The target was bacterial mannose-6-phosphate isomerase: MLVRDEERSQPVERESFRGGEGKIYVSYFLNEERDEPGALRVMRITIPPGSSIGYHQHVGEEEVYLILKGRGEVNDNGEISEVKSGDMVLTRSGFYHGIRNIGDEPLELFAMVSKV

The starting design was a 94-residue minibinder: SLSMKRAIRRFIRFLLRRIRRYLRENADDDDEAGREFRRAARRQRRALRRVLRRVRQVDDDDDNDDLYERFFFEAMAIFMEFRRIMRATRAARR

Modelled complex:
Amino acid sequence: MLVRDEERSQPVERESFRGGEGKIYVSYFLNEERDEPGALRVMRITIPPGSSIGYHQHVGEEEVYLILKGRGEVNDNGEISEVKSGDMVLTRSGFYHGIRNIGDEPLELFAMVSKV
Amino acid sequence: SLSMKRAIRRFIRFLLRRIRRYLRENADDDDEAGREFRRAARRQRRALRRVLRRVRQVDDDDDNDDLYERFFFEAMAIFMEFRRIMRATRAARR
Repeated sequence: MLVRDEERSQPVERESFRGGEGKIYVSYFLNEERDEPGALRVMRITIPPGSSIGYHQHVGEEEVYLILKGRGEVNDNGEISEVKSGDMVLTRSGFYHGIRNIGDEPLELFAMVSKV
Repeated sequence: SLSMKRAIRRFIRFLLRRIRRYLRENADDDDEAGREFRRAARRQRRALRRVLRRVRQVDDDDDNDDLYERFFFEAMAIFMEFRRIMRATRAARR
């Protein structure tokens, strides 16, 4: 099911998401709750300055981050890298990641989670 | 913006790789249903390629972030139809 941009859900606040710091805001283009291969969640995520998505593992799913705006710090299985608009981060099943806003403006990204 | 343009191009290429993987993994399914599923998947690949071409043609000096967001939307719609094809393929294999 596709949700058009004007029909995107209102942002939902998540505090300490995945053990991270502060609050983040998630709005869904698609949120399939079925636990089966191919189930998909597509989101726009806003991470305020100082906030983060905590370091966590994906199991039975993979996730893509597409960085839209701002400056982030990605922990990719222990490798720390700075990311900015235009960068893409892929985390495959069995692997870990986290991301922190290290800038002064909101860090915005699309996230797509696909069950495998 | 140029950064948004790069982001959407990378996303579309990621989706295209998923379709190409499907086509490789199902290449040997020679019955009529398998051929129809691959034909449908190739249609989605062509649609995504068309979106990619349109993205590349956007003027880099304009503020076109709303347009790039529409391209994300369009790419996702195409990928959703491809996901329907993947599910139908899996169901037919049962």

All structures and outcomes here came from computation, not from experiment.

The first step was R10K/F73Y/M76F. In the binder's first helix, Arg10 grazed target Gly86, Asp87 and Met88. In its third, Phe73 lay against target Arg4, Asp5 and Phe29, and Met76 against target Met112. The combination was predicted to destabilize the complex, so the starting design remained the template. No reliable pose emerged, and no single replacement could be blamed.

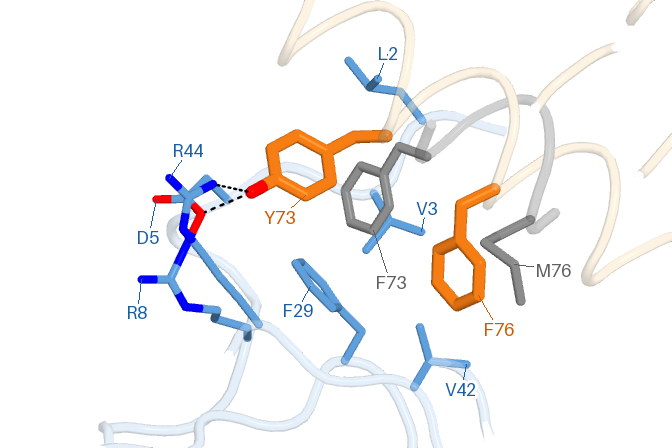
F73Y/M76F, with old side chains gray, new ones orange and target residues, including Asp5, Phe29 and Val42, blue. Only one of the repeated predictions is pictured each time, with dashes for its possible hydrogen bonds; the discussion ignores those that don't recur across predictions.

Next came A7Q, at a first-helix alanine that rested on target Gly86. It too was predicted to destabilize the complex. The variant could not be placed with confidence, but glutamine may have been too long for a spot so near the target's backbone.

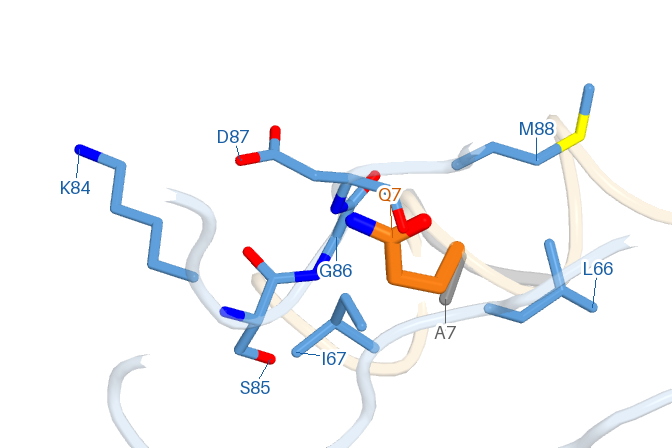
A7Q laid onto the template's pose, near target Leu66, Ile67, Gly86 and Asp87.

R10N changed only the arginine at the fringe of target Gly86, Asp87 and Met88. Predicted stability was about the same, and the template stayed. Asn10 formed a hydrogen bond to the backbone of target Gly86, perhaps gaining little over the bonds both could make with water.

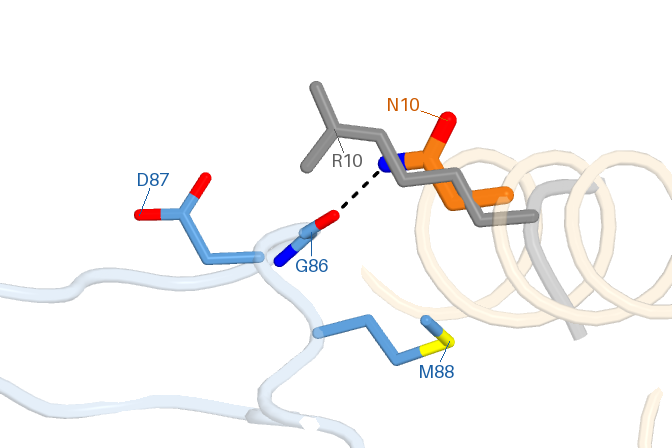
R10N beside target Gly86, Asp87 and Met88.

A77G/R83V altered the third helix. Ala77 had brushed target Leu2, while Arg83 had made a salt bridge with target Glu32, hydrogen-bonded to the Gly38 backbone and lain along Gly38, Ala39 and Leu40. The pair was predicted to stabilize the complex and became the template. Val83 sat on target Gly38 and Leu40, and Gly77 skimmed target Met1 and Val3. The binder also shifted: its Arg18 gained a hydrogen bond to target Ser114, its Met80 reached target Val3, and its Arg87 paired with target Glu36, while its Met76 left target Met112. Smaller side chains may have let the helices settle differently, though neither replacement was tested alone.

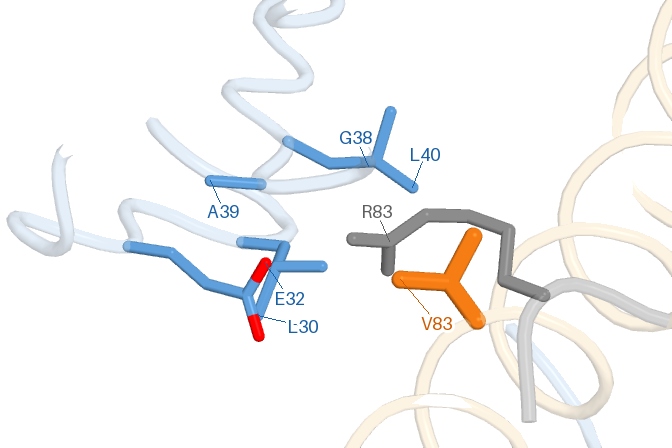
R83V among target Glu32, Gly38, Ala39 and Leu40.

In A7V/I8L/E81P, the affected residues were Ala7, on target Gly86, and Ile8 and Glu81, in faint contact with target Leu66 and Met1 respectively. This step was predicted to destabilize the complex severely and gave no dependable pose. Proline lacks the backbone hydrogen that a helix needs, making it a natural suspect, but crowding by Val7 was also possible.

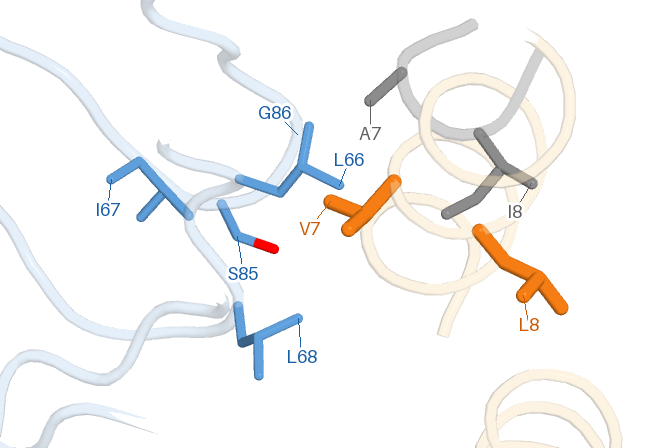
A7V/I8L near target Leu66, Leu68 and Gly86.

L15V/M76F/F79R involved binder Leu15, which just reached target Met112, along with Met76 and Phe79, which leaned on target Val42 and Leu40 respectively. Strong destabilization of the complex was predicted again, and the binder's placement was uncertain. Putting a charged arginine on a hydrophobic patch was plausibly costly, although its effect could not be separated from the others.

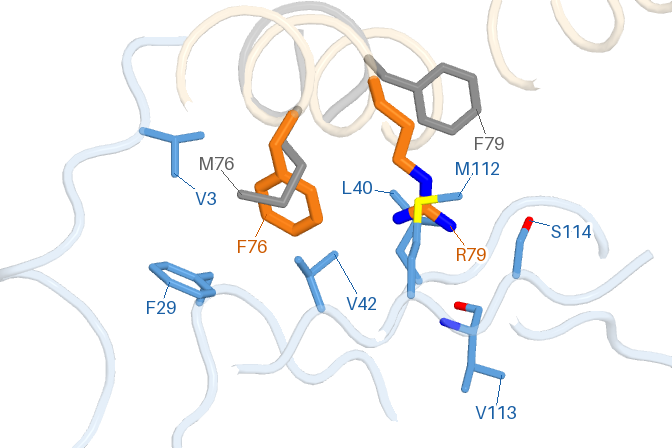
M76F/F79R laid onto the template's pose, near target Leu40, Val42 and Met112.

G77L put a large side chain where glycine had only skimmed target Met1 and Val3. The replacement was predicted to destabilize the complex. Leu77 met target Leu2, but binder Met80 lost its hold on target Met1, so the new contact may have displaced a more useful one.

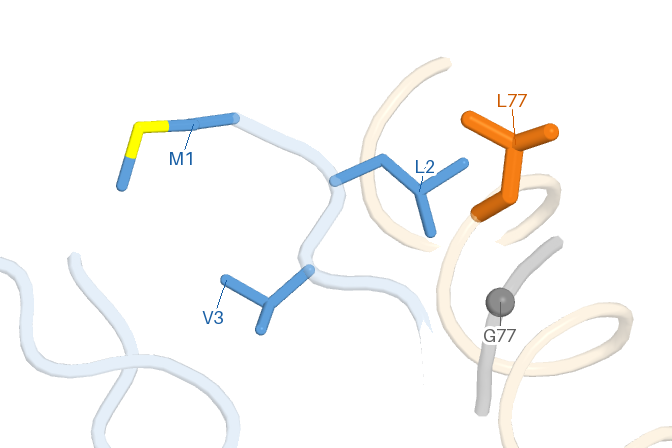
G77L beside target Met1, Leu2 and Val3.

With F79L, the aromatic ring resting on target Leu40 gave way to a smaller aliphatic group. This was also predicted to destabilize the complex. Leu79 touched both Leu40 and Met112 of the target, while binder Arg90 lost a hydrogen bond to the backbone of target Pro37. The broader ring possibly filled the space better.

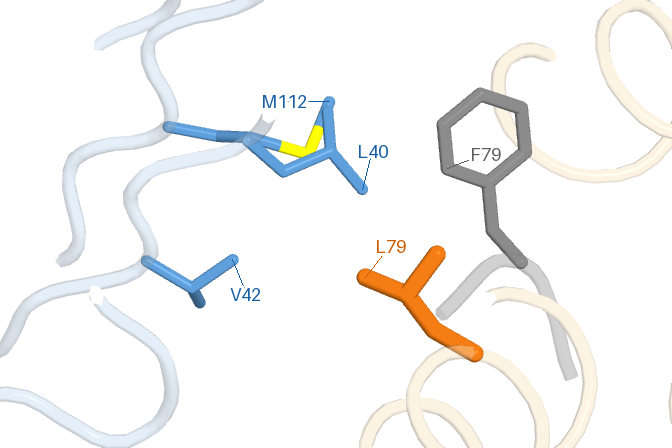
F79L with target Leu40, Val42 and Met112.

A7R returned to the alanine against target Gly86. The prediction was a heavily destabilized complex, with no trustworthy pose. Like the earlier glutamine and valine variants, it suggested that position 7 had little spare room in these designs.

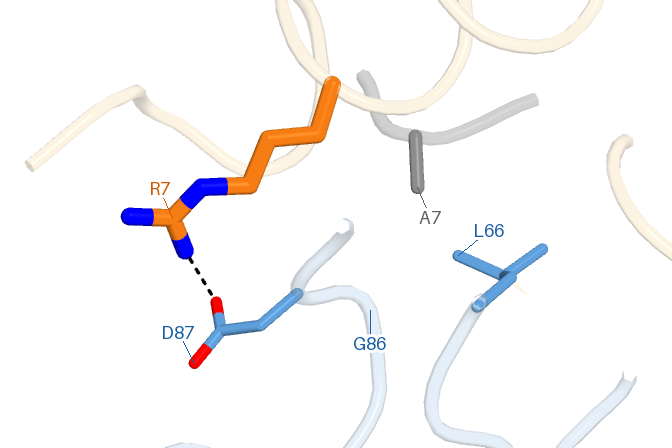
A7R near target Leu66, Gly86 and Asp87.

E81M removed the charge from a third-helix residue that hardly reached target Met1. It was predicted to destabilize the complex and was dropped. Without a reliable pose, there were no contacts to explain why.

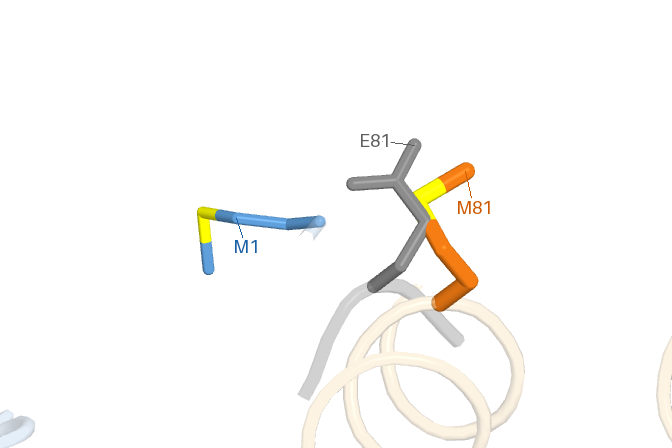
E81M beside target Met1.

F14Y added a hydroxyl to the first-helix ring lying on target Val64 and Leu90. This step was predicted to stabilize the complex greatly, and it became the template. Tyr14 preserved that packing, reached target Met112 and hydrogen-bonded to target Glu62, although binder Arg90 lost its bond to target Pro37. Tyrosine probably suited the site because the hydrophobic face of the target's strands bordered an acidic side chain, giving both ring and hydroxyl a partner.

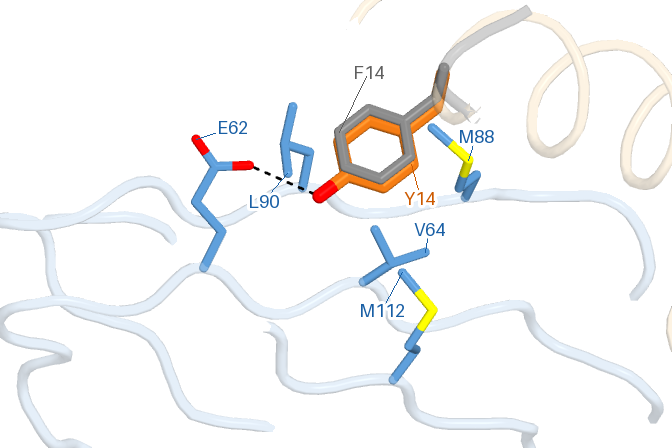
F14Y among target Glu62, Val64, Leu90 and Met112.

R87Q replaced a third-helix arginine that formed salt bridges with target Glu32 and Glu36 but also sat near the positive charge of target Arg34. Predicted to stabilize the complex, it was carried forward. Gln87 and Val83 both settled on target Ala39, with Val83 leaving target Gly38. Binder Arg18 and Arg90 gained hydrogen bonds to the backbones of target Lys115 and Val116 respectively. These gains and the relief of repulsion apparently outweighed the lost salt bridges, which often contribute little when exposed to water.

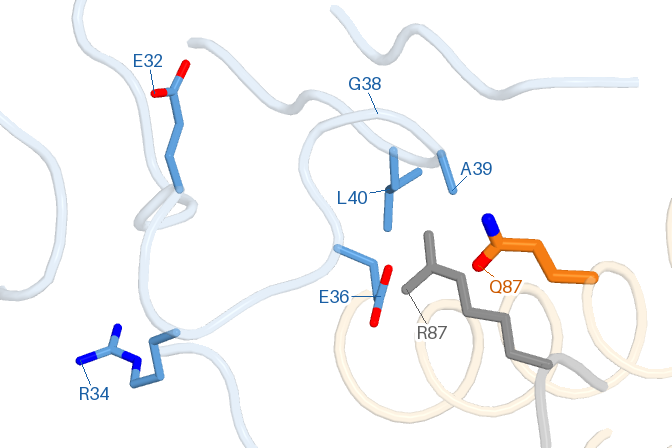
R87Q with target Glu32, Arg34, Glu36 and Ala39.

A7Q was then tried on this template, where Ala7 touched target Leu66 as well as Gly86. It was predicted to destabilize the complex sharply. Gln7 held on to Gly86 only, and binder Leu15 came away from target Met112, as though the longer side chain had pried the first helix outward.

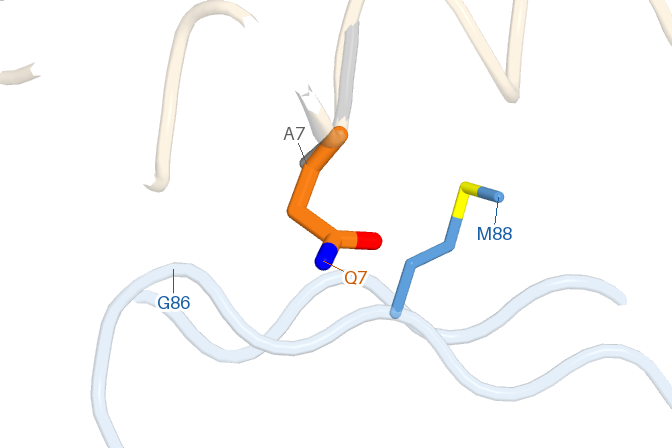
A7Q near target Gly86 and Met88, with the template laid onto the new pose.

M4R changed a methionine near the start of the first helix that lay against target Leu68. The predicted stability of the complex was essentially unchanged, and the template stayed. Binder Arg4 still rested on Leu68, presumably through its hydrocarbon stem, while its charge came near that of target Arg44 at no evident net cost.

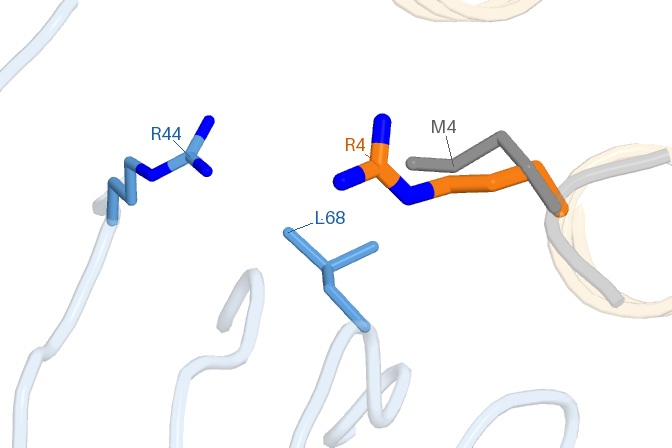
M4R with target Arg44 and Leu68.

M4R/A7Q/M76V combined the previous two replacements with one in the third helix. Met4 had touched target Leu68, Ala7 target Leu66 and Gly86, and Met76 target Leu40, Val42 and Met112. Together they were predicted to stabilize the complex, and all three entered the template. Binder Arg4 and Gln7 preserved the old packing, and Gln7 now hydrogen-bonded to the backbones of target Ile67 and Asp87. Val76 only grazed the methionine's former partners, while binder Phe73 traded target Val3 and Asp5 for Leu2.

On the same template, A7Q alone had been very unfavorable and M4R neutral. One reading was that shortening residue 76 let the binder sit in a way that accommodated the glutamine, but M76V was never tested alone, so the credit belonged to the combination.

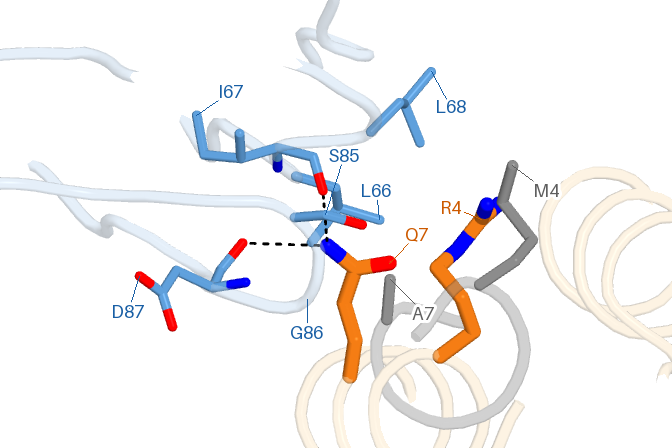
M4R/A7Q near target Leu66, Ile67, Leu68, Gly86 and Asp87.

G77V replaced a glycine that by then had no consistent contact with the target. It was predicted neither to stabilize nor to destabilize the complex appreciably, and was not adopted. Val77 found no lasting partner either, which likely explained the indifference. Elsewhere, binder Phe73 lost target Leu2, and binder Arg17 was no longer near the like charge of target Arg92.

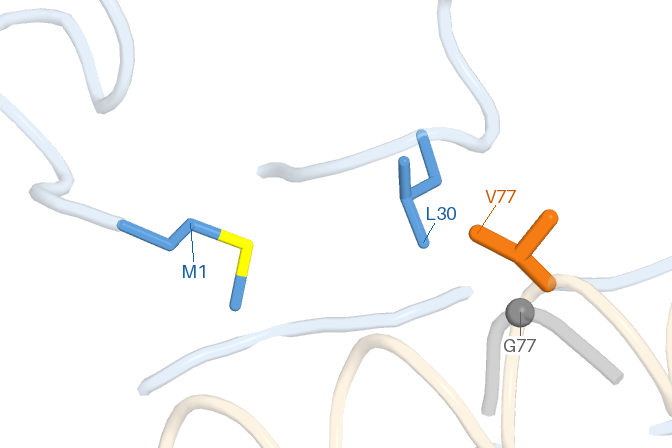
G77V with target Met1 and Leu30.

The best design overall carried M4R/A7Q/F14Y/M76V/A77G/R83V/R87Q and was predicted to form a far more stable complex than the starting one: SLSRKRQIRRFIRYLLRRIRRYLRENADDDDEAGREFRRAARRQRRALRRVLRRVRQVDDDDDNDDLYERFFFEAVGIFMEFVRIMQATRAARR

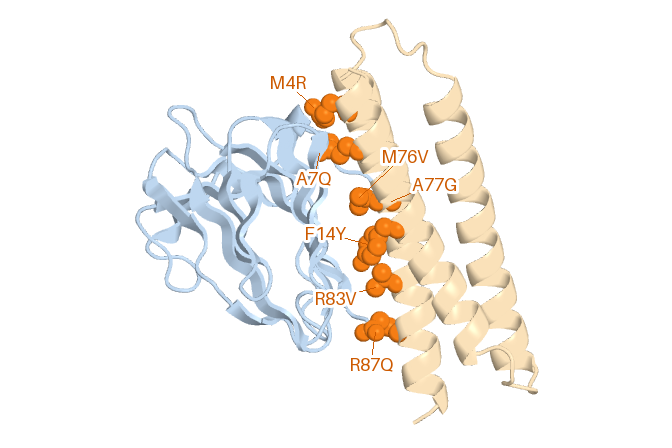
The final complex, with the target pale blue, the binder pale orange and side chains that differ from the start as orange spheres.

The predictions favored a binder that covered the target's hydrophobic strands with large nonpolar side chains. From the first helix, Phe11, Tyr14 and Leu15 covered target Val64, Leu66, Met88, Leu90 and Met112. From the third, Phe72, Phe73, Phe79 and Met80 covered target Leu40, Val42, Phe110 and nearby loops. Polar groups belonged at the rim, above all the Tyr14 hydroxyl on target Glu62, alongside salt bridges from binder Arg18 to that glutamate and from binder Glu69 to target Arg44.

Near target Ala39 and its charged loop, the predictions preferred neutral glutamine to arginine at binder position 87, and valine at 83 when paired with glycine at 77. Position 4 accepted either methionine or arginine against target Leu68. Position 7 did best as alanine, unless glutamine arrived together with Arg4 and Val76. The replacements to avoid were leucine at 77 or 79, methionine at 81 and a larger residue at 7 on its own. Proline at 81, arginine at 79 and phenylalanine at 76 also looked risky, though each was seen only in unfavorable combinations.